# Side-chain swaps in a nanobody against pyridoxamine 5'-phosphate oxidase

The target is pyridoxamine 5'-phosphate oxidase from Barrientosiimonas.

Target sequence: MTTPPSPKSPADETPPPVGRLVHEALSKSSVLWVGATPAEAVAAWFAYHDEQVLLVTGPGEQPLPFLGDEASIVLRGKDSRARLAVLPCAVRVLPVDDPAWPEAAAALAAERLNADVLPAELPRRWADTGVTVLALAPDLERADVTVADTTGGHAPPRGRSLT

Starting nanobody, numbered sequentially along the chain: QVQLQESGGGLVQAGGSLRLSCAVSGSIYRVFAMGWYRQAPGKQREFVASISSRGNTNYRDSVKGRFTISRDNAKNTVYLQMNSLKPEDTAVYYCNAGVLLSTSRGETEDYWGQGTQVTVSS

All structures and binding effects described here come from computation, and none has been measured.

Step 1. S52R+R54N+N56D+T57V changes the nanobody's CDR2, where Ser52 rests against target Ala110, Arg54 and Asn56 engage target Glu111, and Thr57 has no lasting partner. Predicted affinity falls sharply from the starting design, which remains the incumbent. No reliable binding pose emerges, perhaps because Glu111 loses its salt bridge to Arg54 and faces a like charge in Asp56.

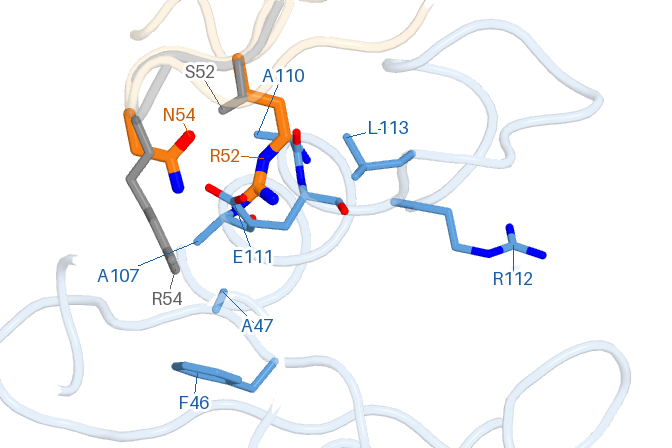
S52R+R54N overlaid on the earlier pose, with old side chains gray, new ones orange and target residues, including Ala110 and Glu111, blue. Dashes in these pictures mark polar contacts in a single prediction; only those that persist from model to model count as bonds in the text.

Step 2. R105T replaces a CDR3 arginine that has no steady contact with the target. The variant ranks higher and becomes the incumbent. Thr105 finds no partner either, so any effect is probably indirect. Nanobody Ala33 gains contact with target Ala110, Ser52 hydrogen-bonds to target Glu111, and Thr103 takes over from Tyr29 against target Glu103.

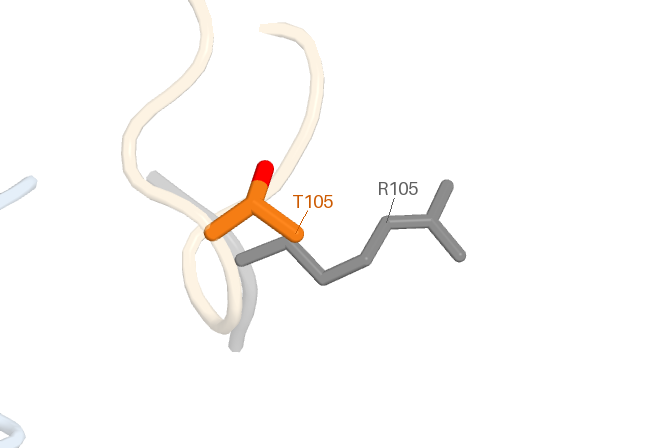
R105T, with no target residue near enough to draw.

Step 3. N58F+T103W puts aromatics in place of Asn58, which hydrogen-bonds to the backbone of target Leu113, and Thr103, which lies against target Glu103. The pair comes out far behind in the prediction and is dropped. The nanobody cannot be placed with confidence; the lost hydrogen-bonding group or the added bulk could be responsible.

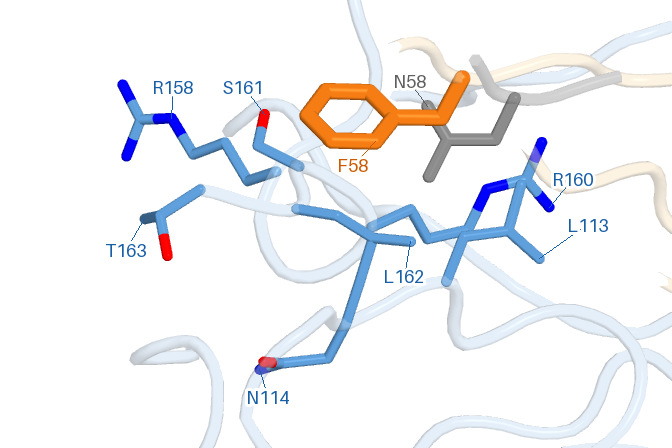
N58F near target Leu113, Asn114 and Arg158.

Step 4. R54W+N58W+N96I+D110R spans CDR2 and CDR3. Arg54 bonds to target Glu111 and the backbone of Leu26, Ser29 and Phe46, and Asn58 to target Leu113. Asn96 grazes target Leu118 and Pro119, while Asp110 sits against target Leu118 and bonds to the backbone of Ala120. The set is computed to be strongly unfavorable. It yields no dependable pose, plausibly because polar anchors in both loops go at once.

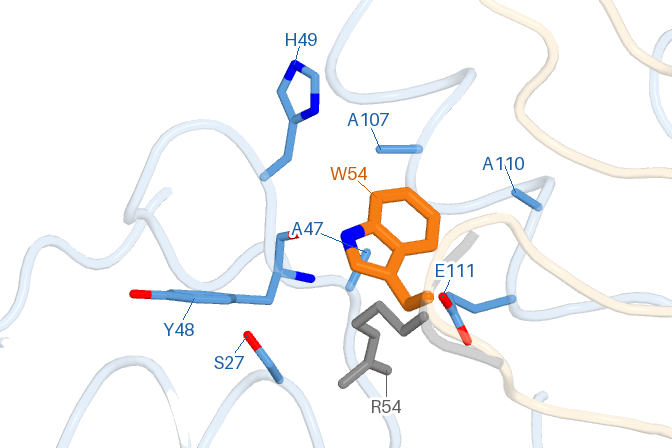
R54W overlaid on the earlier pose, near target Ser27, Tyr48 and Glu111.

Step 5. R54F+T57Y+G98S+T108I alters the same Arg54, the unengaged Thr57, Gly98, which brushes target Pro119, and Thr108, which hydrogen-bonds to target Ala120 and Arg124. The variant ranks far lower, and the incumbent stands. Its pose is uncertain. Phenylalanine cannot reproduce arginine's polar bonds, though the other swaps may share the blame.

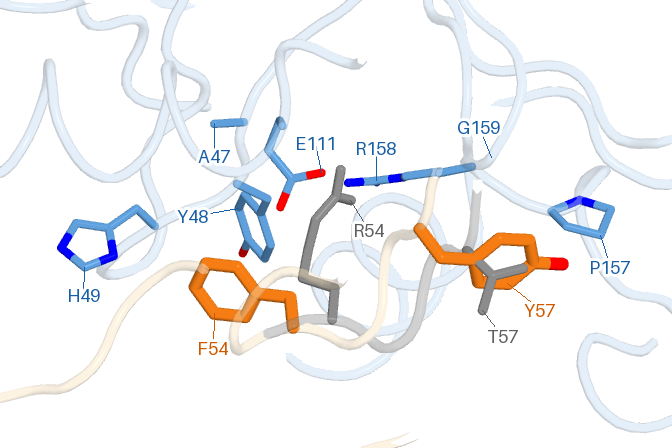
R54F+T57Y with target Tyr48, Glu111 and Arg158.

Step 6. T57D+D110I adds a carboxylate at the contact-free position 57 and removes the one bonded to the backbone of target Ala120. Predicted affinity falls, and neither swap is kept. Asp57 finds no partner, and Ile110 lies against target Ala120 and Glu121 without the hydrogen bond. Nanobody Phe32 trades target Ala110 and Pro119 for Pro123, and Ala33 also leaves Ala110. Asp110 may therefore help seat the neighboring CDR1.

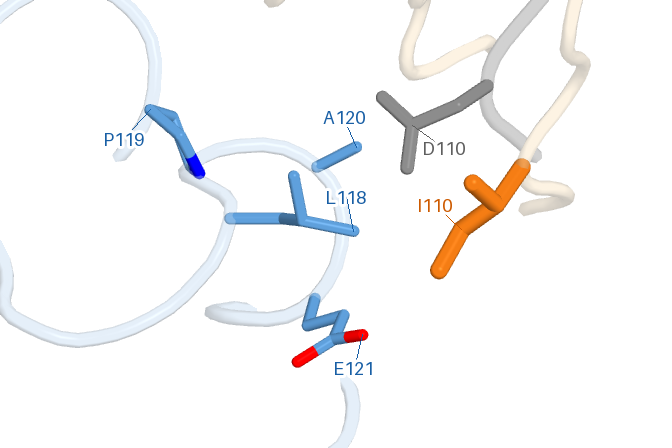
D110I beside target Leu118, Pro119, Ala120 and Glu121.

Step 7. F32Y adds a hydroxyl to a CDR1 ring nestled among target Ala106, Ala109, Ala110, Pro119 and Ala120. This single swap is computed to be highly unfavorable. No convincing pose remains. A buried hydroxyl needs a hydrogen-bond partner to offset the water it sheds, and this nonpolar patch probably offers none.

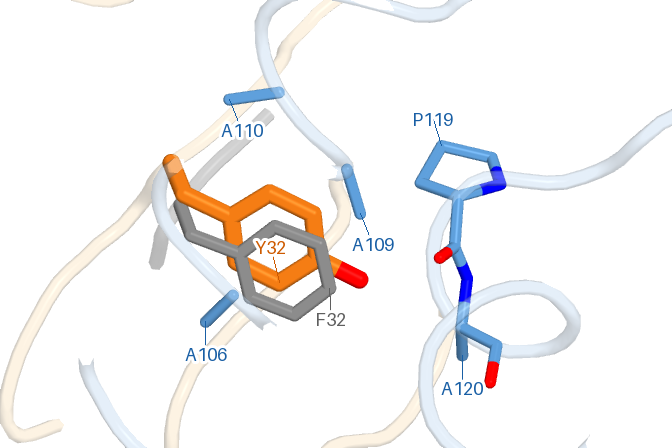
F32Y overlaid on the earlier pose, among target Ala106, Ala110 and Pro119.

Step 8. N58D+L100F+T108D+D110N replaces Leu100, which leans on target Pro102 and Glu103, together with the residues bonded to target Leu113, Ala120 and Arg124. The combination comes out far behind in the prediction. With no trustworthy pose, the loss cannot be traced to any one swap.

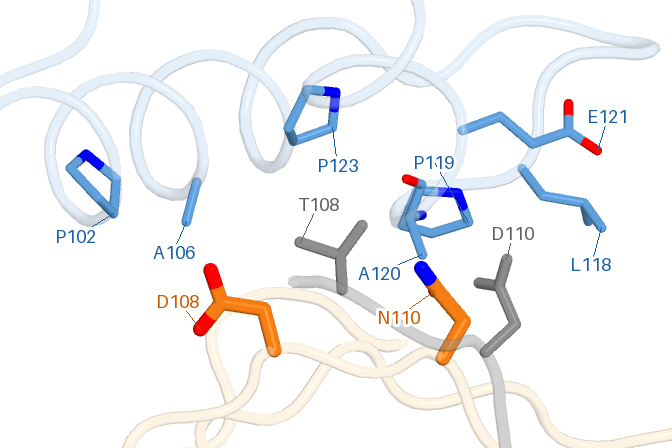
T108D+D110N overlaid on the earlier pose, near target Leu118, Ala120 and Glu121.

Step 9. A33L+G98F+L100F+T108S enlarges Ala33, against target Ala110 and Pro119, Gly98, at the edge of that proline, and Leu100, against target Pro102 and Glu103. It also trims Thr108, the partner of target Ala120 and Arg124. Predicted affinity rises, making this the incumbent. Phe98 now covers target Ala106, Ala109, Ala110, Pro119 and Ala120, the patch first held by nanobody Phe32, which moves toward target His49 and Glu103. Leu33 keeps alanine's partners, Phe100 adds target Ala106, and Ser108 makes only glancing contact. Fuller nonpolar packing seems to outweigh the lost hydrogen bonds, though no single swap can claim the gain.

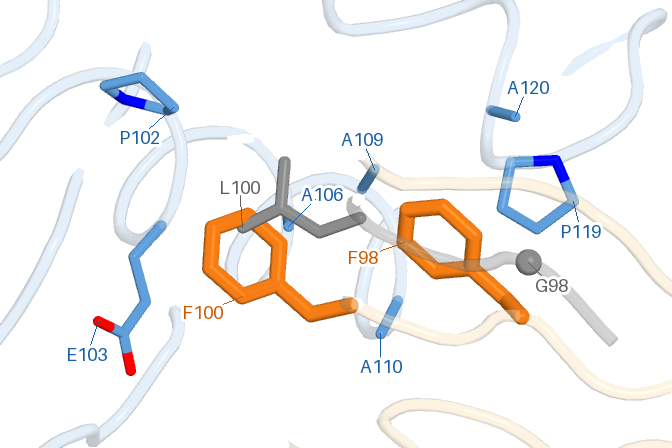
G98F+L100F with target Pro102, Ala106, Ala110 and Pro119.

Step 10. R54F+F100L removes the arginine paired with target Glu111 and returns Phe100, on target Pro102, Glu103 and Ala106, to leucine. The variant ranks far lower and is set aside. It has no well-defined pose. Since earlier incumbents docked with Leu100, losing Arg54 is the likelier cause.

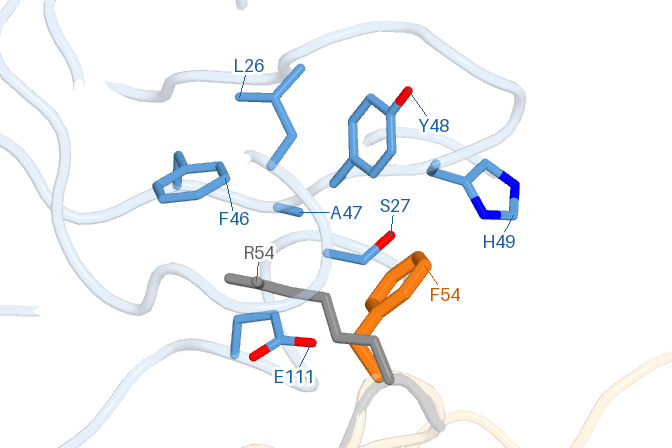
R54F overlaid on the earlier pose, near target Leu26, Phe46 and Glu111.

Step 11. F32Y now acts on a ring surrounded by target His49, Glu103, Ala106, Ala107 and Ala110. Predicted affinity falls steeply. Tyr32 keeps most of that packing and hydrogen-bonds to Glu103, while nanobody Arg54 loses its packing against target Glu111. These modest changes hardly explain so large a drop, although burying the hydroxyl may cost more than its bond repays.

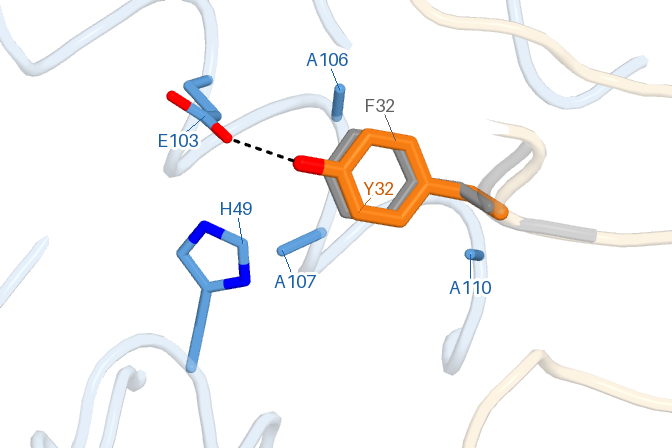
F32Y among target His49, Glu103, Ala106 and Ala107.

Step 12. L33F puts a ring where leucine meets target Ala110 and Pro119. The swap is computed to be strongly unfavorable, so Leu33 stays. Phe33 keeps both partners and reaches target Leu113, but the nanobody shifts and its Phe32 loses target Glu103. The ring is probably too bulky for this space.

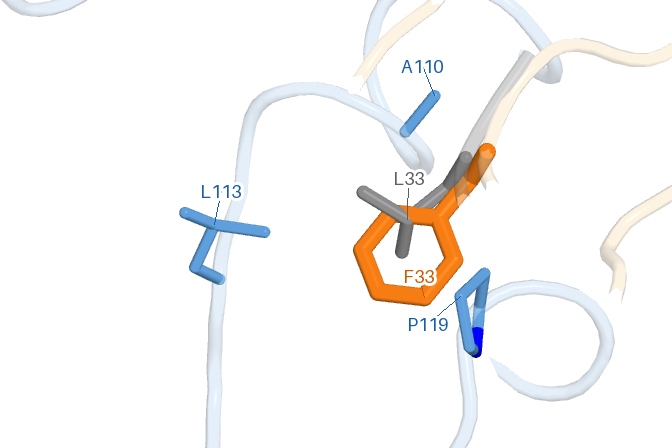
L33F beside target Ala110, Leu113 and Pro119.

Step 13. Y29P+N56E+F100W+S108F changes Tyr29 and Phe100, both touching target Glu103 in the incumbent, Asn56, bonded to target Glu111, and Ser108, which skims target Ala120 and Arg124. In the prediction it comes out far behind. No reliable complex is found; repulsion from Glu111, crowding by the larger rings and a proline-constrained CDR1 are all possible reasons.

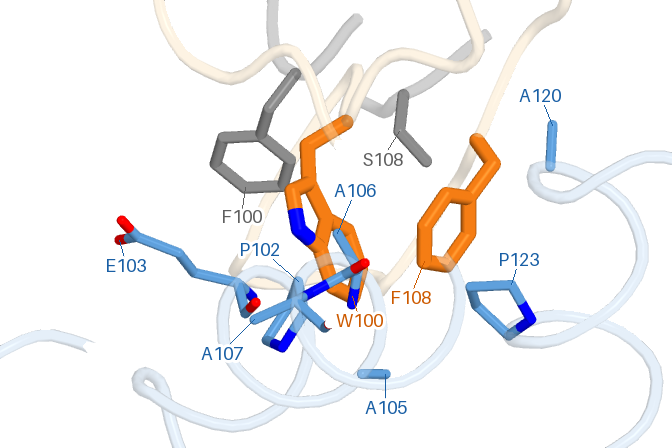
F100W+S108F overlaid on the earlier pose, near target Pro102, Glu103 and Ala120.

Step 14. R54I changes only the arginine that links target Glu111 with the backbone of Leu26, Ser29 and Phe46. The variant ranks far lower. As with every other replacement of Arg54, the pose becomes uncertain, and here no companion swap is involved. The site appears to need arginine's reach, charge and hydrogen-bond donors.

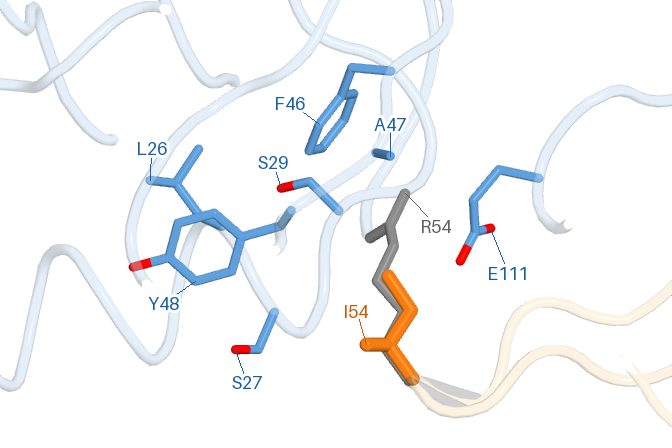
R54I overlaid on the earlier pose, near target Leu26, Ser29, Phe46 and Glu111.

Step 15. R30K+S53I exchanges Arg30, which rests on target His49, and Ser53, which has no steady partner. The pair is computed to be favorable and is kept. Lys30 adds a hydrogen bond to His49 and salt bridges to target Asp50 and Glu103, while Ile53 stays unengaged and nanobody Phe32 loses target Ala110. Lysine's fit between the acids is a plausible reason, but an indirect contribution from Ile53 cannot be excluded.

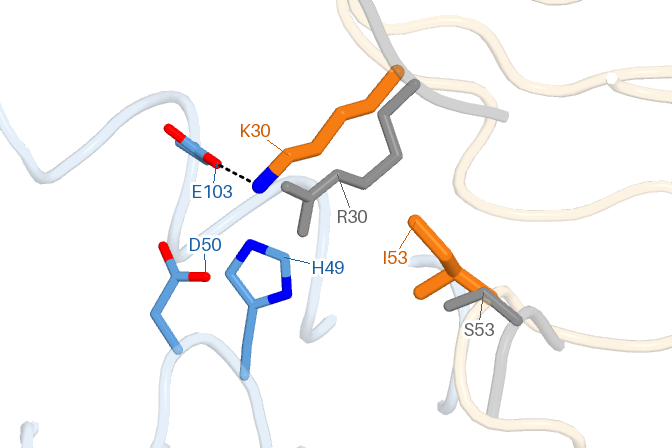
R30K+S53I with target His49, Asp50 and Glu103.

The best design overall carries R30K+A33L+S53I+G98F+L100F+R105T+T108S. It ranks far higher than the start, with a confidently predicted interface.

Final nanobody: QVQLQESGGGLVQAGGSLRLSCAVSGSIYKVFLMGWYRQAPGKQREFVASISIRGNTNYRDSVKGRFTISRDNAKNTVYLQMNSLKPEDTAVYYCNAFVFLSTSTGESEDYWGQGTQVTVSS

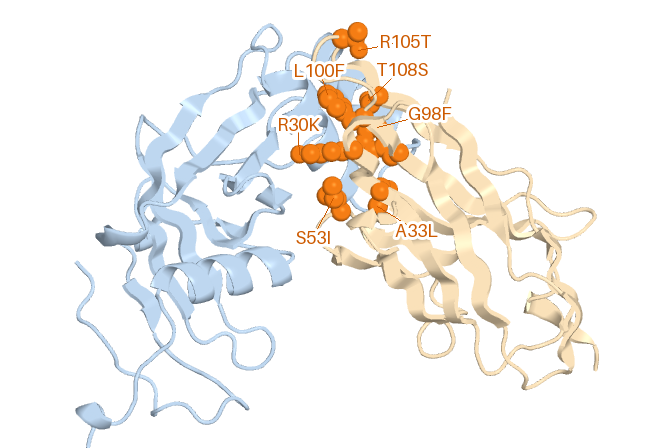
The final complex, with the target pale blue, the nanobody pale orange and side chains that differ from the start as orange spheres.

Against this target, the predictions favor a nonpolar center of nanobody Phe32, Leu33, Phe98 and Phe100, spread over the alanine-rich target helix from Pro102 to Ala110 and the nearby Pro119 and Ala120. Around it they favor polar anchors. Arg54 is the best supported, bonding to the target backbone and joining Ser52 and Asn56 at target Glu111. Lys30 pairs with target Asp50 and Glu103, and Asp110 bonds to the backbone of target Ala120, though neither position is tested alone. Nanobody Glu109 and Trp112, both unvaried, meet target Arg124 and Leu118 respectively. The predictions argue against replacing Arg54, adding a hydroxyl to Phe32 or enlarging Leu33 to phenylalanine and, less certainly, against an acid at position 56 or the loss of Asp110.